# Mutations in a minibinder against ornithine lipid N-methyltransferase

The target was ornithine lipid N-methyltransferase from Bacillales.

Target sequence: MDLNTTIQEKFLFLYKFLSSPKQIGSVTPSSSYLCKKMVQSVPWDHVQNVAELGCGTGALTRYIQQARKPGTKVLLFEKEAHLQTQIAARYPEFPCYGEASQLDAVLQKEGIESLDCILSGLPFFNFPQELRDVLMNQIHQNLKKDGLFIAFQYSKQMKKQLSDRFDIQEIHFVPMNIPPAFVYVCRKR

Starting binder sequence: GPVADAKAKLKEFLAIWEVNLKKFDEKNAEAGVKGESPEVTKGVVSPEDNEKLAELYEDIVTAVYGGSDDQQADFDAFFEELQQ

All structures and binding outcomes described here were predicted by computation rather than measured.

## Y57W/E58N

In the binder's second helix, Y57 lay against target L14, F173, P180 and F182 and hydrogen-bonded to the backbone of Y154, while binder E58 touched target K156. With Y57W/E58N, the modelled interaction became much stronger, and this variant became the baseline.

The binder shifted its position. W57 gave up target F182 but reached F17 and L18 and added a hydrogen bond to the backbone of P180. N58 took over the F182 contact and bonded to the backbone of target K156. The larger indole probably filled this hydrophobic pocket better, although either mutation could have supplied the gain.

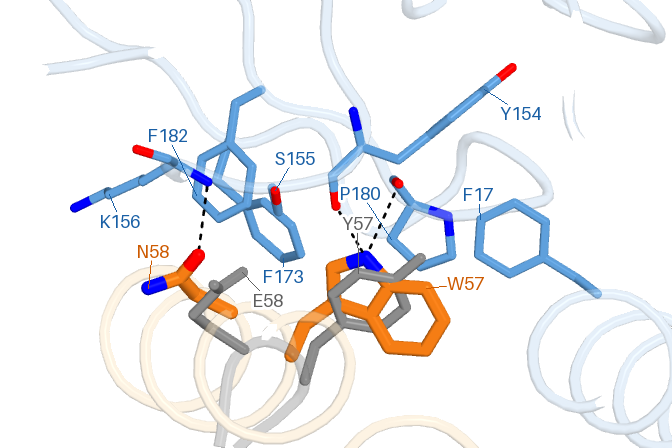
Y57W/E58N, with old side chains in gray, new ones in orange and target residues, including F17, Y154, K156 and P180, in blue. Each close-up shows one of several predicted models, with close polar atoms joined by dashes; a bond that most other predictions lack is treated as absent in the text.

## D25P/E36D

Binder D25, in the first helix, formed a salt bridge with target K10, whereas E36, in a binder loop, had no lasting partner. D25P/E36D was predicted to be damaging and was set aside.

Neither new residue held a contact with the target, and the binder moved. Proline removed the charge pair and, lacking a backbone NH, may have disturbed the helix, but its effect was not separated from that of E36D.

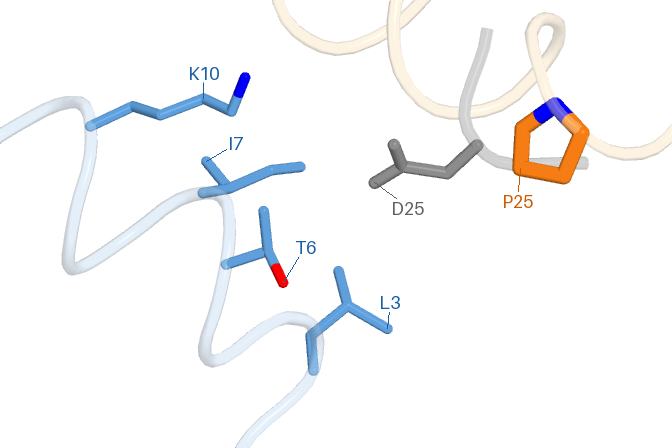
D25P beside target L3, T6, I7 and K10.

## F79L

F79, in the binder's third helix, rested on target L18 and S19. Replacing it with leucine strengthened the modelled interaction, so F79L joined the baseline.

L79 kept those partners and added target Y15. Farther away, binder V64 met target P21, and binder Y65 gained a contact with target K22 and a hydrogen bond to the backbone of F125. The smaller hydrophobic side chain may have let the neighbouring helices settle more closely on the target.

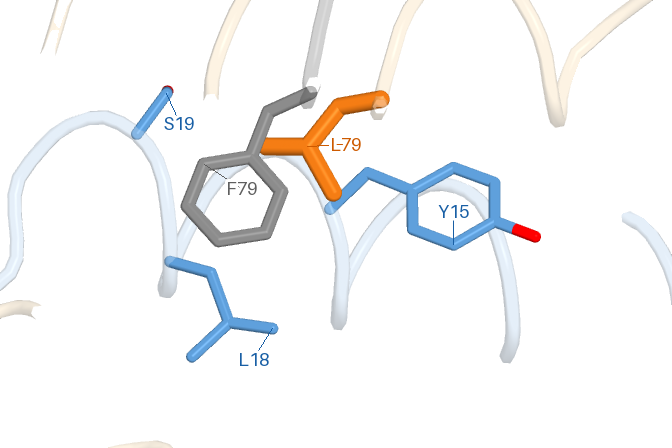
F79L with target Y15, L18 and S19.

## W17Y

From the first helix, binder W17 touched target K10, F11, L14 and I178 and hydrogen-bonded to the backbone of P175. The modelled interaction grew weaker with W17Y, and tryptophan was retained.

Tyrosine preserved the hydrogen bond and exchanged target K10 for M176. However, binder L21, L53 and W57 lost their respective contacts with target M176, P175 and L14, suggesting that the smaller ring altered the packing around it.

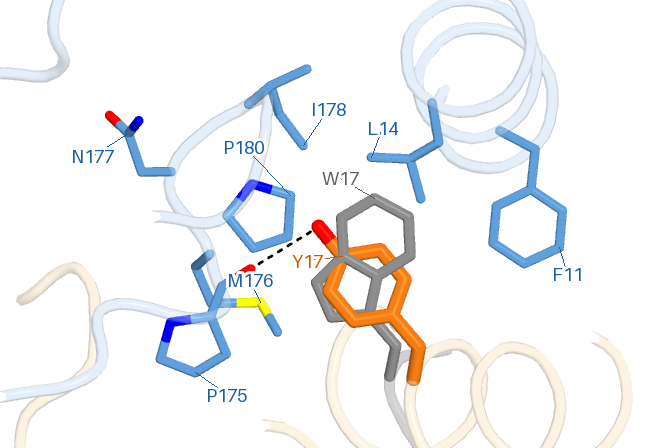
W17Y among target F11, L14, P175, M176 and I178.

## Y65F/Q83H

Binder Y65, in the second helix, contacted target P21, K22, F125 and Q157 and bonded to the F125 backbone. Q83, in the third, lay against target L12 and Y15. Y65F/Q83H was predicted to be severely damaging, leaving the baseline unchanged.

F65 retained only target P21 and F125, and H83 only Y15. Removing the tyrosine hydroxyl, and with it the hydrogen bond, was a plausible cause, though the histidine may have contributed.

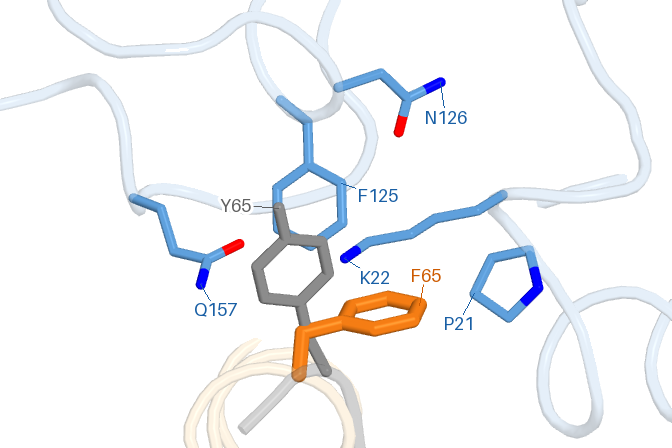
Y65F near target P21, K22, F125, N126 and Q157.

## A54V/Q72T

A54, in the binder's second helix, sat against target F173 and F182, and Q72, in the third, hydrogen-bonded to the backbone of target L18. A54V/Q72T made the modelled interaction far weaker and was not kept.

The variant could not be placed reliably on the target, so its contacts were unknown. Branched valine might have crowded the aromatic rings, and threonine might have been too short to reach the glutamine's partner.

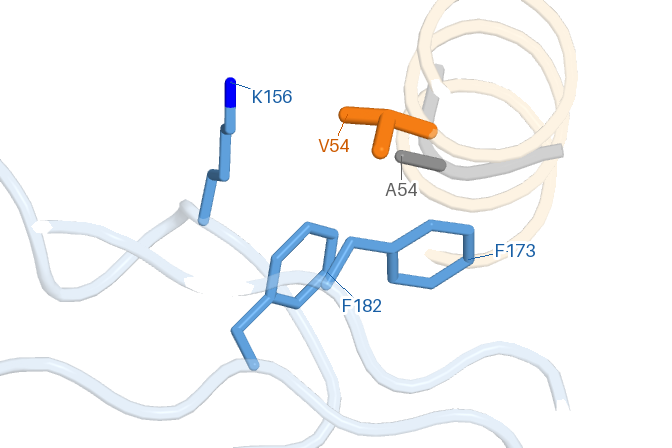
A54V with target K156, F173 and F182.

## W17F/N50I

Binder W17 bonded to the backbone of target P175, while N50, in the second helix, touched target F173 and bonded to its backbone. The prediction for W17F/N50I was a much weaker interaction, and neither mutation was carried forward.

No dependable bound arrangement emerged. Neither new side chain could form the original hydrogen bonds, so the variant may have lost neighbouring anchors that positioned the binder.

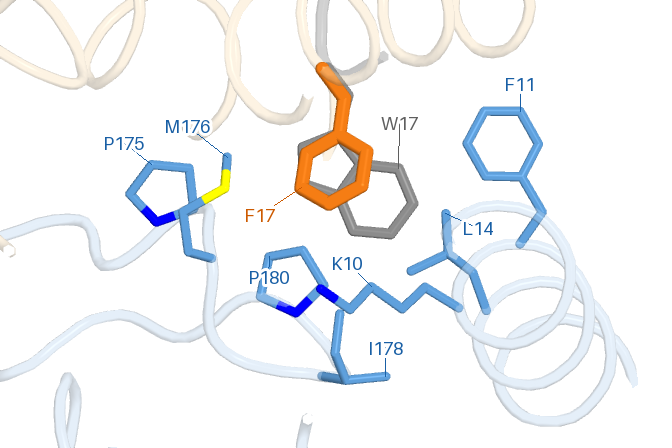
W17F, with the variant superimposed on the earlier design's pose, near target K10, F11, L14, P175 and I178.

## W17Y/F24V

In the binder's first helix, W17 lay among target K10, F11, L14 and I178, and F24 leaned on target Y33 and M176. W17Y/F24V was predicted to be tolerated, with too little change to displace the baseline.

Y17 again bonded to the target P175 backbone and this time also pressed against that proline, while V24 kept only target M176. Binder L53 and W57 lost the same contacts as with W17Y alone, so those losses could not fully explain the earlier weakening. Why the pair fared better was unclear.

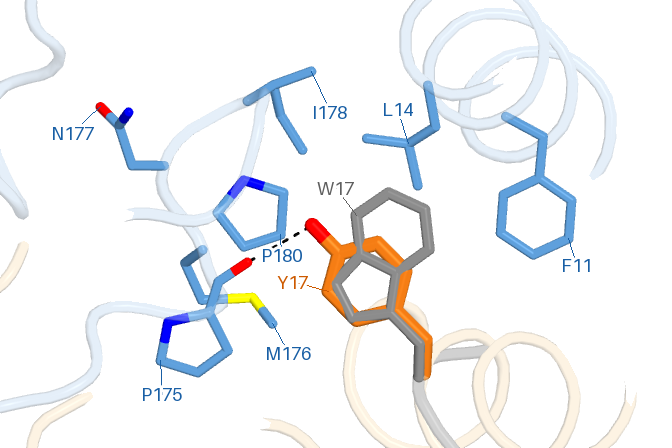
W17Y in the W17Y/F24V variant, with target F11, L14, P175, M176 and I178.

## L14A/G67F

The binder's own L14, in the first helix, touched target F11 and Y15, and its loop residue G67 only grazed target K22. L14A/G67F was predicted to be advantageous, and both mutations entered the baseline.

A14 still met target F11, whereas F67 found no consistent partner. Binder L10 gained target Y15, binder V64 gained target L18, and the hydrogen bond from binder Y65 moved from target F125 to N126. Binder L53 and T62 lost contacts. Alanine may have made room for this repacking, but an indirect effect of the altered loop was also possible.

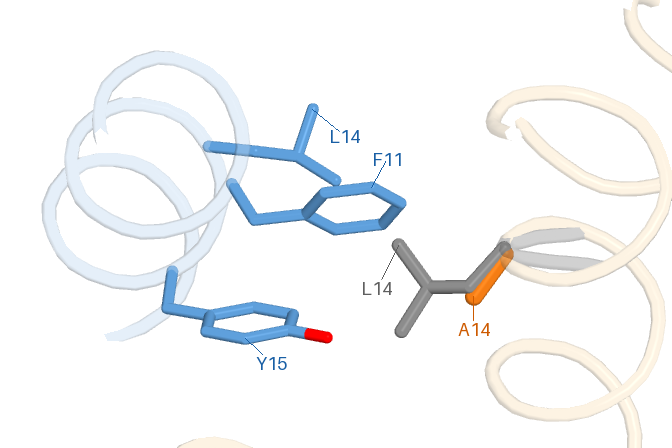
Binder L14A facing target F11, L14 and Y15.

## K34S/V64I

K34, in a binder loop, brushed target N4, and V64, in the second helix, rested on target L18 and P21. The modelled interaction stayed about the same with K34S/V64I, which was not adopted.

Both new residues kept their predecessors' partners. Binder T62 gained target Q157, while binder F75 lost target L18. The site apparently had room for isoleucine's extra carbon without an evident benefit.

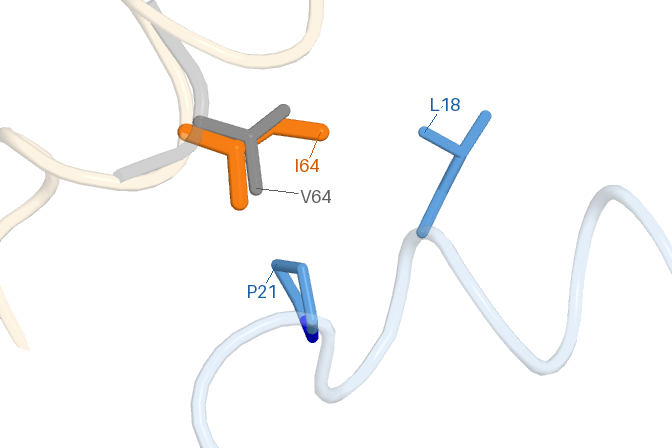
V64I against target L18 and P21.

## N50W/Y65W

Binder N50 bonded to the backbone of target F173, and binder Y65 bonded to target N126 while touching P21, K22, F125 and Q157. Tryptophan at both positions weakened the modelled interaction greatly, and the baseline stood.

W50 kept the backbone bond and added target P175. W65 reached target F17 but lost Q157 and the N126 bond. In addition, binder E36, which in this baseline touched target S31 and hydrogen-bonded to S32, lost those contacts. The added bulk probably failed to repay the lost polar interactions.

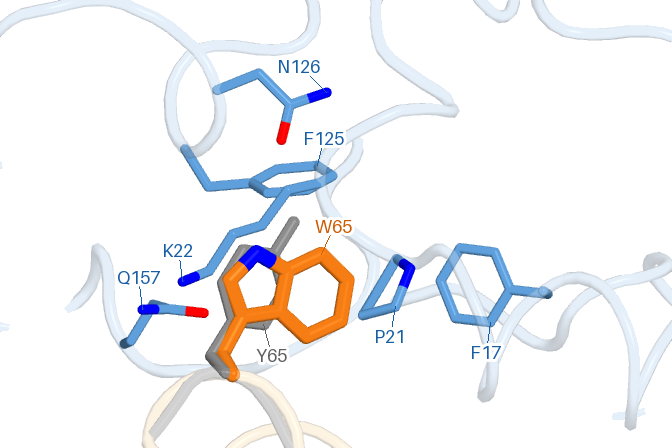
Y65W among target F17, P21, K22, F125 and N126.

## L79M

In the third helix, binder L79 contacted target Y15 and L18. L79M left the modelled interaction essentially unchanged, so leucine stayed.

Methionine held both partners and added target S19. Binder D25 gained target L3, and binder Q83 lost target L12. A flexible hydrophobic chain of similar size seemed to serve as well as leucine.

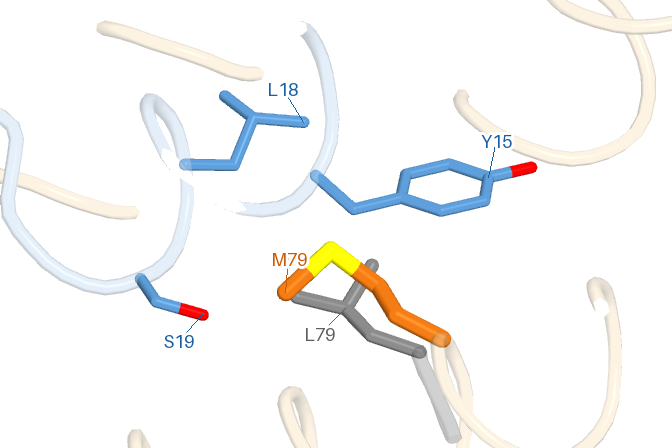
L79M beside target Y15, L18 and S19.

## N20W/N50M

N20, in the binder's first helix, made only glancing contact with target M176, and binder N50 held the target F173 backbone. Together, N20W/N50M were predicted to be damaging and were dropped.

W20 lay against target P175 and M176, but M50 touched only P175 and made no hydrogen bond. Binder E36 again released target S31 and S32. The lost polar contacts may have outweighed the new hydrophobic ones.

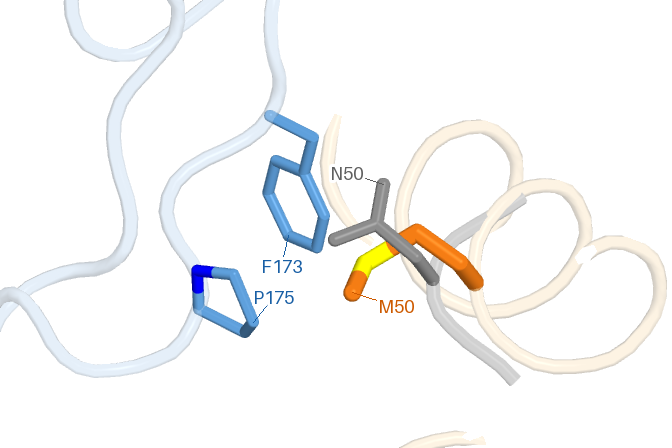
N50M with target F173 and P175.

## F24V/S37N

Binder F24 touched target Y33 and M176, while S37, in a binder loop, lay just within reach of Y33. F24V/S37N had little effect on the modelled interaction, and the baseline was retained.

V24 kept only target M176, and N37 remained marginal. Binder E39 gained a hydrogen bond to target Q40, while binder E36 lost target S31 but kept S32. Both variants containing F24V thus suggested that an aromatic ring was dispensable there.

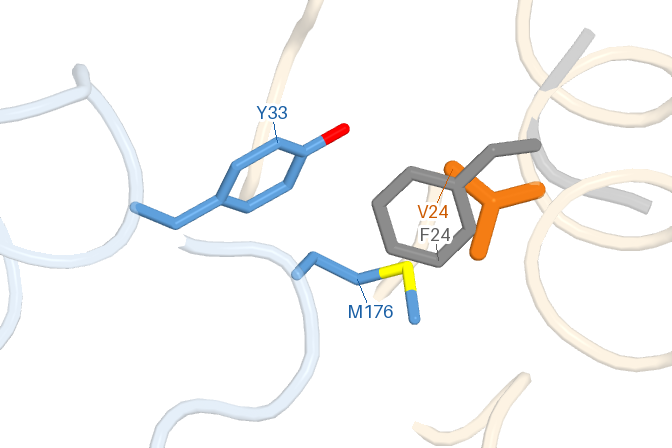
F24V near target Y33 and M176.

## N58D

N58, in the binder's second helix, touched target K156 and F182 and bonded to the K156 backbone. With aspartate in its place, the modelled interaction became weaker, so asparagine remained.

D58 made the same contacts and formed no salt bridge with the lysine. A charge beside target F182 may have been costly to strip of water. Binder E36 also lost target S31 and S32, although binder D25 regained its salt bridge with target K10, so the cause was uncertain.

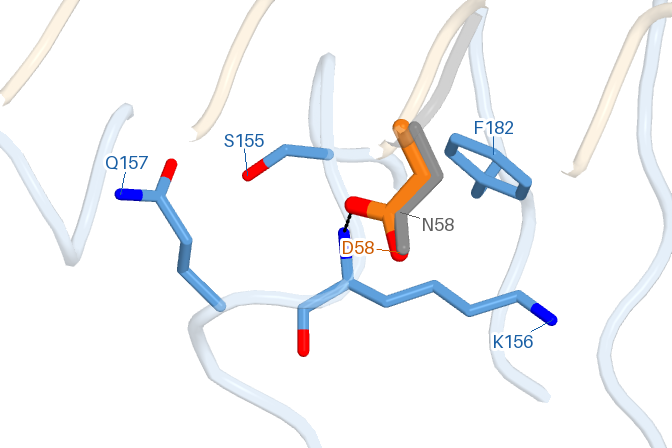
N58D with target S155, K156, Q157 and F182.

## L21I/N50Y

Binder L21, in the first helix, lay against target I7 and M176, and binder N50 bonded to the target F173 backbone. L21I/N50Y was predicted to be damaging and was not taken forward.

I21 exchanged target I7 for K10. Y50 kept the backbone bond, added one to target H172 and touched P175, yet binder E36 once more lost target S31 and S32. Local gains may have come at the expense of that loop's fit.

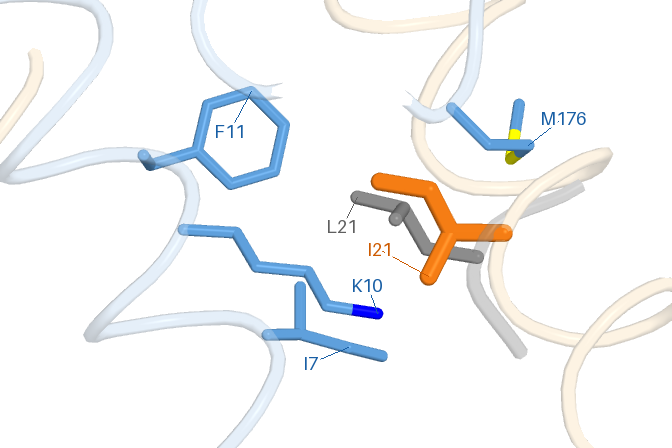
L21I among target I7, K10, F11 and M176.

## The design with L14A/Y57W/E58N/G67F/F79L

The best design overall carried L14A/Y57W/E58N/G67F/F79L. Its interface was predicted with confidence, and its modelled interaction was far stronger than that of the starting binder.

Final binder sequence: GPVADAKAKLKEFAAIWEVNLKKFDEKNAEAGVKGESPEVTKGVVSPEDNEKLAELWNDIVTAVYGFSDDQQADFDAFLEELQQ

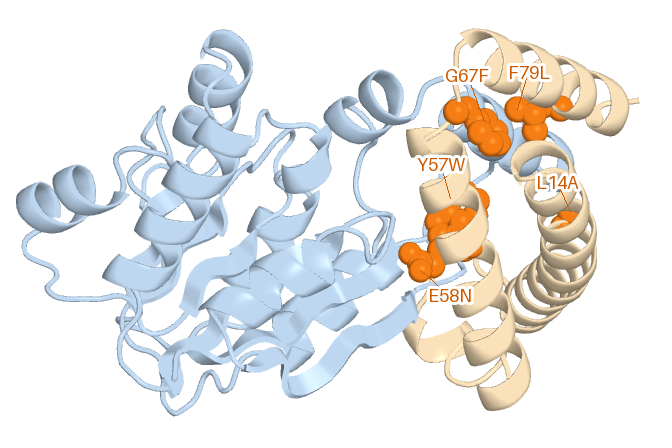
The final complex, with the target in pale blue, the binder in pale orange and side chains that differ from the start as orange spheres.

## What the predictions favored

The predictions favored aromatic side chains that combined hydrophobic packing with hydrogen bonding. Binder W57 occupied the pocket lined by target L14, F17, L18, F173 and P180, binder W17 linked the target's F11 helix to the P175 backbone, and binder Y65 lay on target P21 and F125 while bonding to N126. Neutral amides at binder positions 50, 58 and 72 engaged the target backbone, and binder E36 held target S32, a contact missing from several variants with weaker predicted binding.

Elsewhere on the binder, modest size sufficed: alanine at 14 and 54, leucine or methionine in preference to phenylalanine at 79, and valine at 24 or 64. The predictions argued against aspartate at 58 and generally against smaller rings at 17, although tyrosine was tolerated alongside F24V. On the less certain evidence of paired mutations, they also favored avoiding proline at 25, valine at 54, threonine at 72, larger hydrophobic or aromatic residues at 50, and loss of the tyrosine hydroxyl at 65.